Target, ATP-cone domain-containing protein from the DPANN group: MVKVVKKGGKKEAFVPKKIRTSVQMAAKEAGMAPRQIGDLIEDVAEPVIKLYSKRRVVKTADLRRSLLGRLDRKAKKVSAAWRRHERKRKKK

Starting antibody Fv, numbered sequentially along each chain: VH: QVQLLESGGKLVKPGGSLRLSCAASGFTISNYNMIWIRQAPGKGLEWISYIYRRRPIEIYADSLMGRFTISRDNAKNSLYLQMNSLRTEDTAVYYCAREGPTYSGGNYRHYYLDHWGQGTLVTVSS VL: DIVMTQSPLSLPVTPGEPASISCRSSQSLKNKYGYNDLEWYLQKPGQSPQLLIYLASKRYSGVPDRFSGSGSGTDFTLKISRVEAEDAGVYYCMQNGHVDSTFGGGTKVEIK

Folding the sequences together gives this model.
Amino acid sequence: MVKVVKKGGKKEAFVPKKIRTSVQMAAKEAGMAPRQIGDLIEDVAEPVIKLYSKRRVVKTADLRRSLLGRLDRKAKKVSAAWRRHERKRKKK
Amino acid sequence: QVQLLESGGKLVKPGGSLRLSCAASGFTISNYNMIWIRQAPGKGLEWISYIYRRRPIEIYADSLMGRFTISRDNAKNSLYLQMNSLRTEDTAVYYCAREGPTYSGGNYRHYYLDHWGQGTLVTVSS
Amino acid sequence: DIVMTQSPLSLPVTPGEPASISCRSSQSLKNKYGYNDLEWYLQKPGQSPQLLIYLASKRYSGVPDRFSGSGSGTDFTLKISRVEAEDAGVYYCMQNGHVDSTFGGGTKVEIK
């Protein structure tokens, strides 16, 4: 069972759906068409899920870095939307 | 021959739950994006949810507020819509539709809703 | 959400005459590849919708050539060069270029 280690040391289960949903929300904020969101999840989220599902423990920072690195190369508007969303959550 | 057949629509009280089915024939459902669309009596069409081909990647209209769940059973070649916390404004004919053909050229794919089922009526009333 | 506005709401037409239906979107539907993600559907009385036009101007297979779509960006038009009795129904435009996908309010074509 893969565990995700959050900032501060807390552990949670590795949940692939959360990764897909995070990419989807950023793509939706960036204004992508529904069909393009599906393709983006296939091209970005699924490789990250496959890579990290083989590990026993994954840091959220490493997971985030892998996702954003791929988004920066494939869909800069989506990675920008992701970073904007993170800033908004912290201000709350 | 491509066909979509919705079923499961009935009268349900507010706050109730209902599961709609959409049986596909003449094509393999997992090769296509699938969509639920509804039409309230005397009103226009409203897109509700979308499920991506081959994977359970789901997109929902914001207006649903997490009350509906789309799913697919590849073995039964069927699409489902689970509706919870039903309200009177959910009264509608519910259509399933196929988004195709799938096109993969360059960085852009072209899609359209080429086949629709006949619809199934959901009535939410006391 | 992108608002799709159709006009007219109702269009009575004599058989054999042309018909024209307008659809306006609240933002551009032109994507980075130069395509307009705009579709037209016909819902005949008592039936489910059927696809007529995709990418603003391309006729779906089997759709008669009396149907044509045009426009770009935010303004789109569906034309029927010679209306037939079987063309009666409600016509919807739909944008499928931005989530959530949205439909116009419909234009009811009635045969006089």
């Amino acid at each position: 069972m893969v565990k995700v280690v959050k900032k501060g040391g807390k552990k949670e289960a590795f949940v692939p759906k959360k990764i897909r949903t995070s990419v989807q929300m950023a793509a939706k904020e960036a204004g992508m068409a529904p069909r393009q969101i599906g393709d983006l999840i296939e091209d970005v989220a699924e490789p990250v899920i496959k890579l990290y599902s083989k590990r026993r423990v994954v840091k959220t920072a490493d997971l985030r870095r892998s996702l954003l690195g791929r988004l920066d190369r494939k869909a800069k508007k989506v990675s920008a939307a992701w970073r904007r969303h993170e800033r908004k959550r912290k201000k709350k | 021959q491509v066909q979509l057949l919705e079923s499961g629509g009935k009268l349900v009280k507010p706050g109730g739950s209902l599961r709609l089915s959409c049986a596909a024939s003449g094509f393999t459902i997992s090769n296509y994006n699938m969509i639920w669309i509804r039409q309230a009596p005397g009103k226009g069409l409203e897109w509700i949810s979308y499920i991506y081909r081959r994977r359970p990647i789901e997109i929902y209209a914001d207006s649903l507020m997490g009350r509906f769940t789309i799913s697919r059973d590849n073995a039964k070649n069927s699409l489902y819509l689970q509706m919870n916390s039903l309200r009177t404004e959910d009264t509608a004919v519910y259509y399933c539709a196929r988004e195709g053909p799938t096109y993969s050229g360059g960085n852009y794919r072209h899609y359209y809703l080429d086949h629709w089922g006949q619809g199934t009526l959901v009535t939410v009333s006391s | 959400d992108i608002v799709m506005t159709q006009s007219p709401l109702s269009l009575p037409v004599t058989p054999g005459e042309p018909a024209s239906i307008s659809c306006r979107s609240s933002q551009s539907l032109k994507n980075k590849y130069g395509y307009n993600d705009l579709e037209w559907y016909l819902q005949k009385p008592g039936q489910s919708p059927q696809l007529l036009i995709y990418l603003a101007s391309k006729r779906y297979s089997g759709v008669p050539d009396r149907f044509s779509g045009s426009g770009s960006g935010t303004d789109f038009t569906l034309k029927i060069s010679r209306v037939e009795a079987e063309d009666a129904g409600v016509y919807y435009c739909m944008q499928n270029g931005h989530v959530d996908s949205t439909f116009g309010g419909g234009t009811k074509v009635e045969i006089k």

All structures and binding outcomes were computed, and none was tested by experiment.

## Step 1: VH R109E

VH Arg109, in CDR-H3, lay against target Asp39 and formed a salt bridge with it. Applied to the starting design, R109E was predicted to be neutral for binding, and the baseline was unchanged. Glu109 made no lasting contact. The charge reversal may have been tolerated because VH Arg53 also paired with target Asp39.

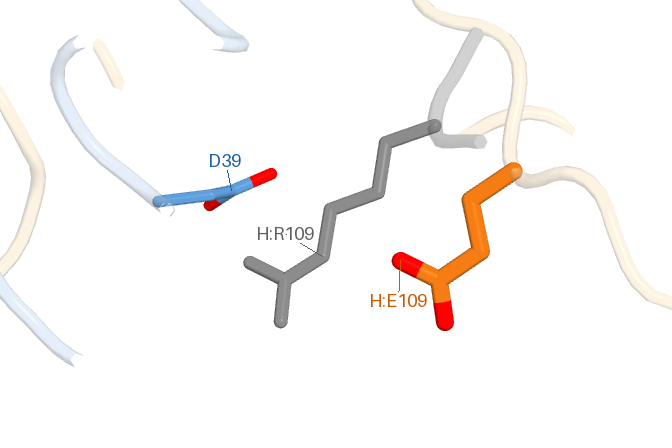
VH R109E near target Asp39, with the old side chain in gray, the new one in orange and the target in blue. These views use one predicted model apiece and draw its polar contacts as dashes; the discussion ignores those that don't recur across predictions.

## Step 2: VL G97D

VL Gly97, in CDR-L3, only grazed target Gly31, Met32, Ala33 and Arg35. In predicted binding, G97D was neither a gain nor a loss, and it was not kept. Asp97 remained peripheral. Target Arg35 gained a salt bridge to VL Glu39 and traded a backbone hydrogen bond with VL Asn96 for one with VH Tyr111, suggesting an even exchange.

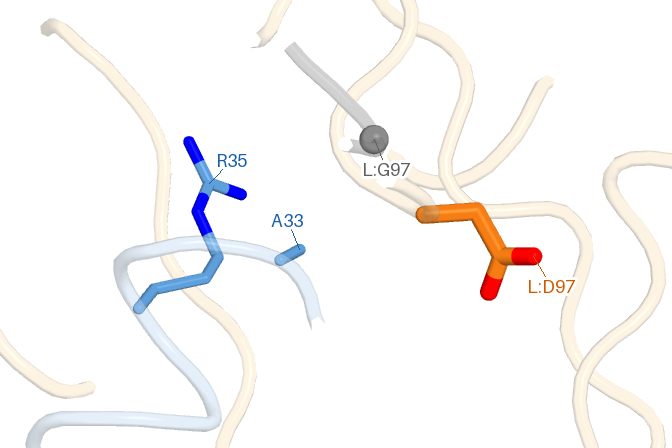
VL G97D with target Ala33 and Arg35.

## Step 3: VH I59Y

VH Ile59, in CDR-H2, rested on target Pro34 and Ile37. The computed effect of I59Y on binding was favorable, and the variant became the baseline. Tyr59 touched only target Pro34, and the salt bridge from VL Asp37 to target Arg35 disappeared. Aromatic rings pack well against proline, but these contacts did not explain the gain.

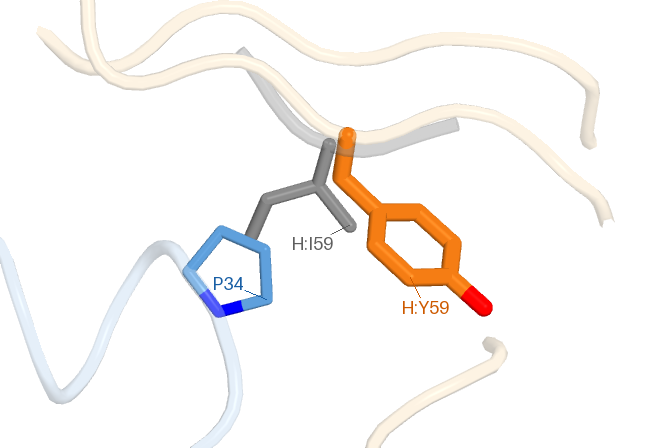
VH I59Y with target Pro34, the old binder superimposed on the new pose.

## Step 4: VH R53Y

VH Arg53, in CDR-H2, formed a salt bridge with target Asp39. For the R53Y variant, predicted binding strength shrank, so arginine stayed. Tyr53 found no stable partner. Neighboring VH Arg54 paired with target Glu42, but apparently could not make up for the charge removed beside this acidic helix.

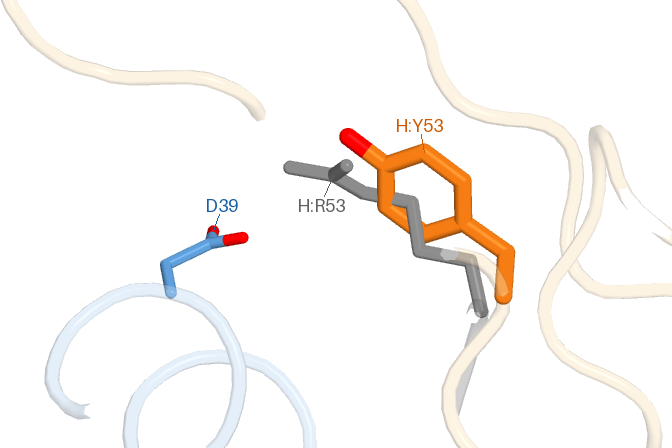
VH R53Y with target Asp39.

## Step 5: VH R53N

The same arginine, paired with target Asp39, was next replaced by asparagine. Predicted affinity was sharply lowered, and R53N was discarded. The complex could not be modelled reliably enough to assign contacts. Both replacements were uncharged, suggesting that this position needed a long, positive side chain.

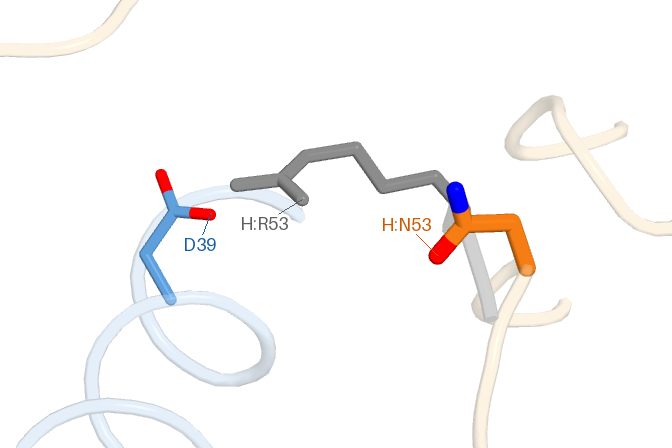
VH R53N with target Asp39.

## Step 6: VL S101P

VL Ser101, in CDR-L3, made only glancing contact with target Arg35. S101P improved predicted binding and was carried forward. Pro101 settled against target Pro34, while target Arg35 exchanged a hydrogen bond to VL Asn96 for bonds with VL Glu39 and the VH Tyr111 backbone. Proline probably supplied nonpolar surface and may have stiffened the loop.

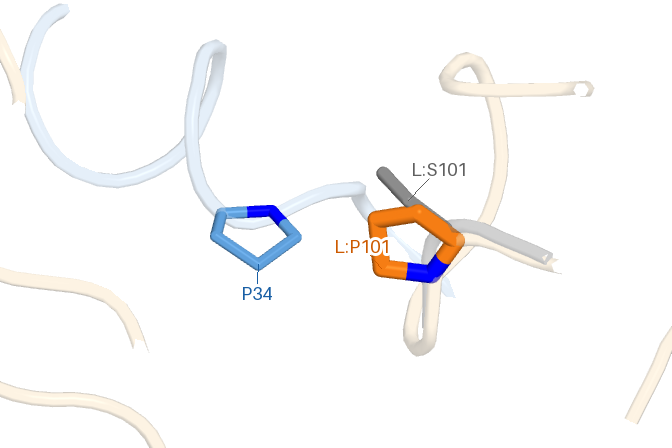
VL S101P with target Pro34, the old binder overlaid on the new pose.

## Step 7: VH Y50I + VH Y59D + VL G97D

In the baseline, VH Tyr50 (CDR-H2) touched target Pro34 and Arg35, VH Tyr59 covered target Gln24, Pro34 and Ile37, and VL Gly97 skirted the interface. The combination was predicted to be neutral and was not adopted. Ile50 retained only target Pro34, and Asp97 stayed marginal. Asp59 took over the salt bridge to target Lys28 from VH Asp62. VH Tyr52 gained contact with target Pro34 and Ile37, possibly offsetting the lost rings.

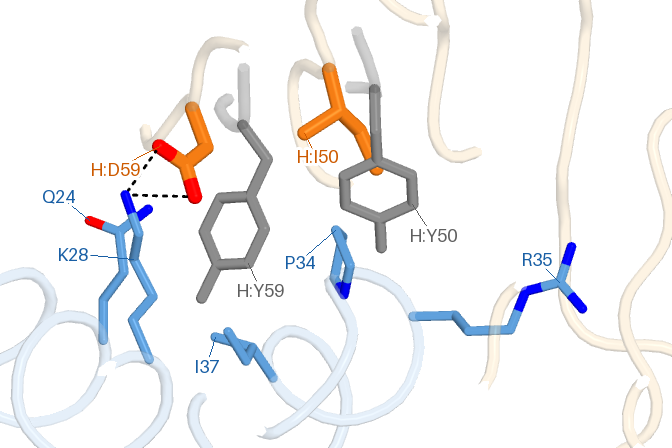
VH Y50I + Y59D with target Gln24, Lys28, Pro34, Arg35 and Ile37.

## Step 8: VL V99G

VL Val99, in CDR-L3, touched target Lys28 and Gly31 and shared a backbone hydrogen bond with the latter. In modelled binding, V99G was an improvement and set a new baseline. Gly99 kept that bond, which needs no side chain. VH Tyr50 gained a hydrogen bond to the target Arg35 backbone, although VH Tyr111 and VL Glu39 lost their bonds to that residue. Removing bulk may have let the binder settle more comfortably against the target loop.

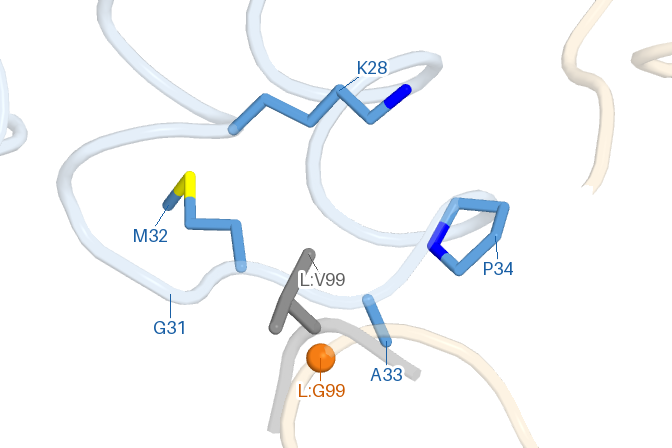
VL V99G with target Lys28 and the Gly31–Pro34 segment.

## Step 9: VH Y52I

VH Tyr52, in CDR-H2, lay across target Gly38, Asp39 and Glu42 and hydrogen-bonded to Asp39. Y52I was computed to be unfavorable for binding and was dropped. Ile52 reached only target Pro34 and Gly38. A flat ring can lie close to a helix at a glycine, and the branched replacement probably lacked both that fit and the hydroxyl's reach.

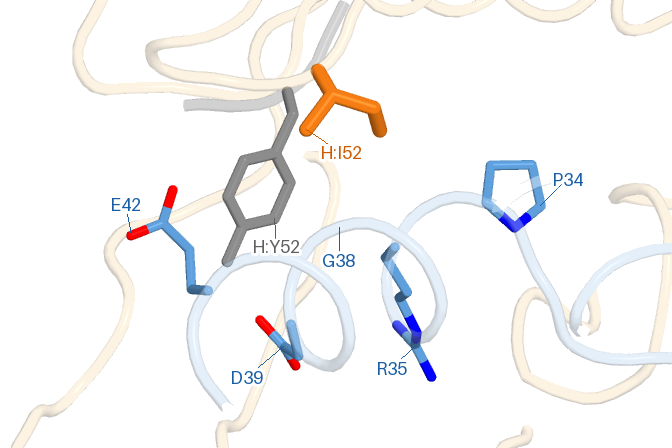
VH Y52I with target Pro34, Arg35, Gly38, Asp39 and Glu42.

## Step 10: VH P56D + I57V + P101R

VH Ile57, in CDR-H2, touched target Ile41, whereas VH Pro56 (CDR-H2) and VH Pro101 (CDR-H3) had no consistent partners. Predicted binding strength grew, and all three replacements entered the baseline. The Asp56 backbone hydrogen-bonded to target Lys17, Val57 met target Arg20, and Arg101 formed salt bridges with target Asp39 and Glu42. VH Tyr52 shifted its hydrogen bonding from target Asp39 to Gln24 and the Pro34 backbone. Better charge matching was a plausible cause, but no replacement was tested alone.

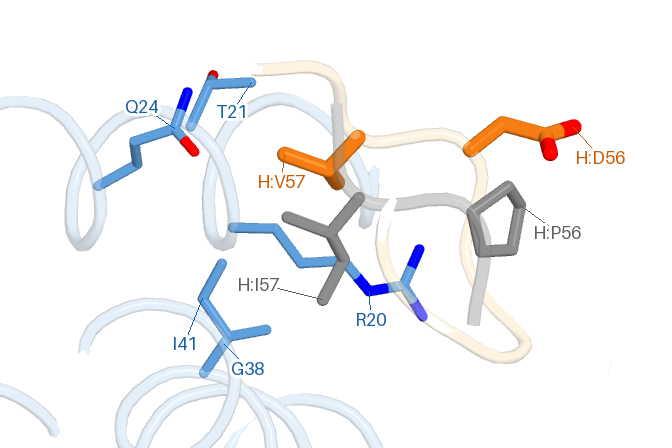
VH P56D + I57V with target Arg20, Thr21, Gln24, Gly38 and Ile41.

## Step 11: VH Y52H + VH R101M + VL P101L

VH Tyr52 now hydrogen-bonded to target Gln24 and Pro34 and also touched Ile37, Gly38 and Ile41. VH Arg101 paired with target Asp39 and Glu42, and VL Pro101 rested on target Pro34. The three replacements greatly lowered predicted affinity and were rejected. His52 contacted only target Gly38 and Glu42, while Met101 and Leu101 both disengaged. Losing charge pairing and nonpolar packing together probably caused the drop, though the individual shares were unresolved.

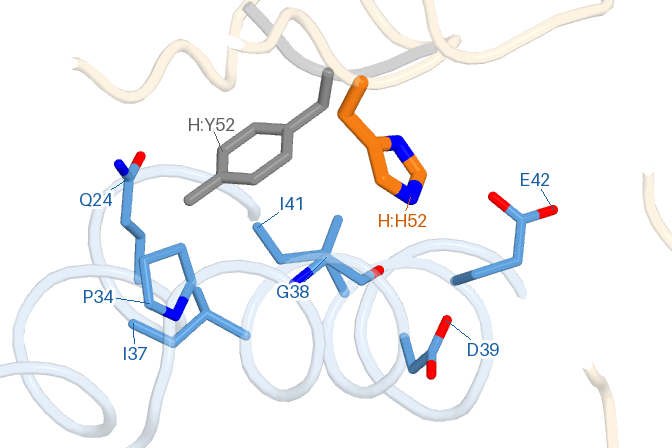
VH Y52H with target Gln24, Pro34, Ile37, Gly38, Asp39, Ile41 and Glu42.

## Step 12: VL G97R

The backbone of VL Gly97 hydrogen-bonded to target Gln36 in this baseline. G97R had no appreciable effect on predicted binding and was not retained. Arg97 lost the bond and merely brushed target Gly31, Ala33 and Gln36. Tolerance of either charge suggested that this side chain lay at the rim of the interface.

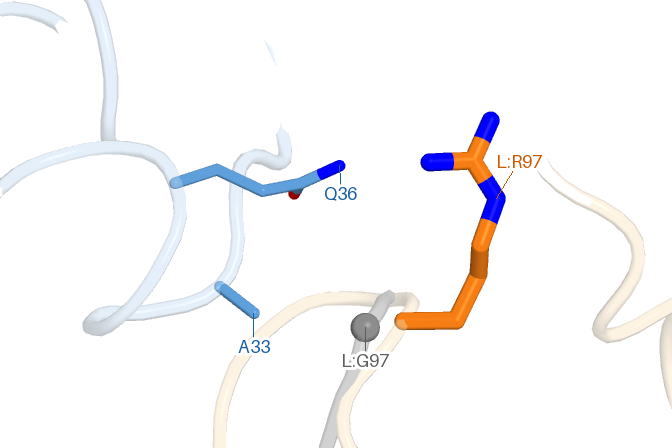
VL G97R with target Ala33 and Gln36.

## Step 13: VH Y59I

VH Tyr59 spanned target Gln24, Lys28, Pro34 and Ile37. The reversion Y59I was predicted to be detrimental to binding, so tyrosine remained. Ile59 kept only target Lys28 and Pro34, and VH Tyr52 lost target Gln24 and Ile41. In agreement with step 3, the larger ring appeared to suit this surface better than isoleucine.

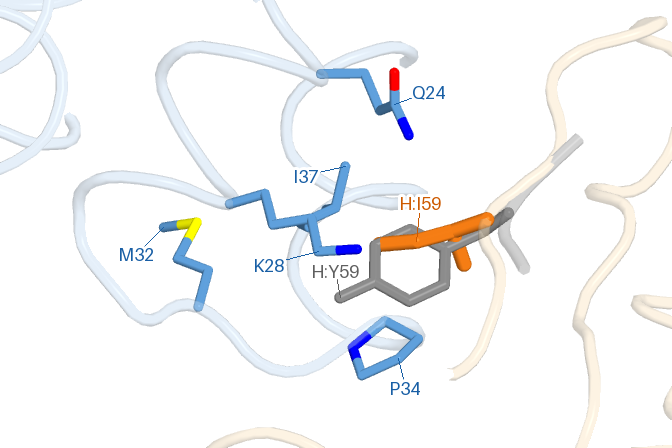
VH Y59I with target Gln24, Lys28, Met32, Pro34 and Ile37.

## Step 14: VH E99D + L113I

In CDR-H3, VH Glu99 lay against target Arg35 in a salt bridge, while VH Leu113 made no persistent contact. In predicted binding, the pair was an advance on the baseline and replaced it. Asp99 preserved the bridge, and Ile113 lightly touched target Arg35. VH Arg55 and Arg109 both gained salt bridges to target Glu42. These conservative replacements may have adjusted how the loop sat, but their effects were not separated.

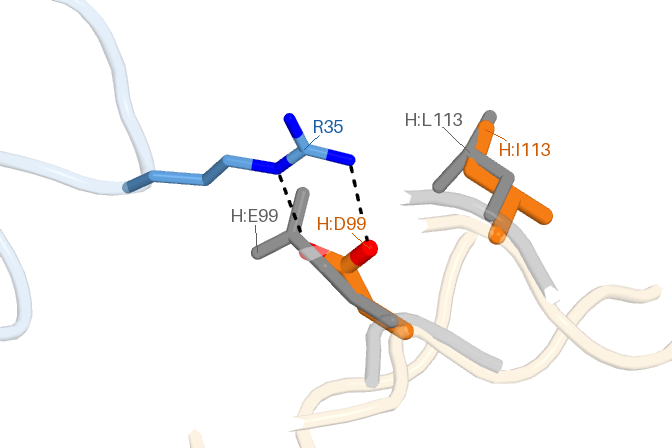
VH E99D + L113I with target Arg35.

## Step 15: VH Y50Q + VL G99F + VL P101V

VH Tyr50 and VL Pro101 both touched target Pro34, and VL Gly99 shared a backbone hydrogen bond with target Gly31. The computed verdict on the combination was unfavorable, and the baseline stood. Gln50 scarcely reached target Pro34, although Val101 still did. Phe99 kept the backbone bond and added contact with target Lys28 and Gly31, while VH Tyr59 lost target Lys28 and Ile37. Crowding by Phe99 or thinner packing around target Pro34 could have been responsible.

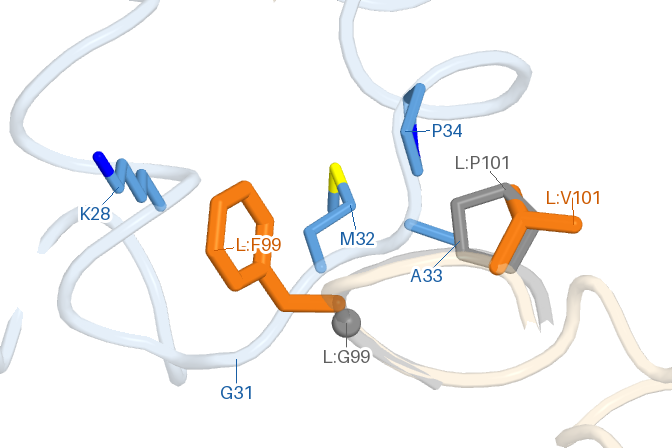
VL G99F + P101V with target Lys28 and the Gly31–Pro34 segment.

## Step 16: VL Y60F

VL Tyr60, in CDR-L2, had no regular contact with the target. Predicted binding strength held steady with Y60F, which was not kept. Phe60 was likewise unengaged, so the hydroxyl probably contributed nothing to the interface.

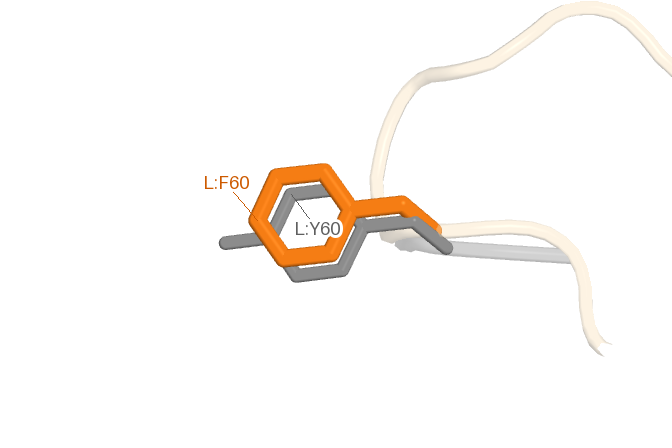
VL Y60F, with no target residue near enough to be drawn.

## Final design and target preferences

The best design was that of step 14, carrying VH P56D + I57V + I59Y + E99D + P101R + L113I and VL V99G + S101P. It was modelled with confidence and predicted to bind far better than the starting design.

Final sequence: VH: QVQLLESGGKLVKPGGSLRLSCAASGFTISNYNMIWIRQAPGKGLEWISYIYRRRDVEYYADSLMGRFTISRDNAKNSLYLQMNSLRTEDTAVYYCARDGRTYSGGNYRHYYIDHWGQGTLVTVSS VL: DIVMTQSPLSLPVTPGEPASISCRSSQSLKNKYGYNDLEWYLQKPGQSPQLLIYLASKRYSGVPDRFSGSGSGTDFTLKISRVEAEDAGVYYCMQNGHGDPTFGGGTKVEIK

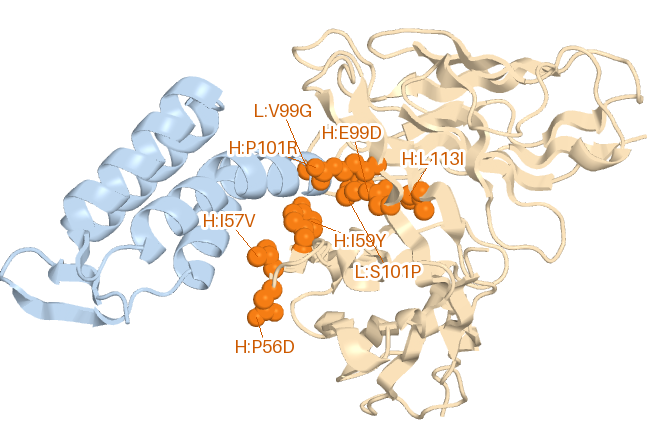
The final complex, with the target in pale blue, the binder in pale orange and side chains that differ from the start as orange spheres.

The predictions favored aromatic and nonpolar side chains around target Pro34, supplied by VH Trp47, Tyr50, Tyr52 and Tyr59 and VL Pro101. Single replacements supported both tyrosines at VH 52 and 59 over isoleucine, and proline over serine at VL 101. Glycine was preferred to valine at VL 99, where the backbone bonded to target Gly31.

Around this patch, the models favored complementary charges. Target Asp39, Glu42, Asp43 and Glu46 were met by arginines at VH 53, 55, 101 and 109, of which Arg53 was sensitive to replacement and Arg109 was dispensable in the starting design. Target Arg35 paired with VH Asp99 and VL Glu39, target Lys17 with VH Asp56, and target Lys28 with VH Asp62.

The predictions argued against removing the charge at VH 53, exchanging tyrosine for isoleucine at VH 52 or 59 and, less certainly, adding bulk at VL 99. Replacements at VL 60 and 97 offered no predicted benefit.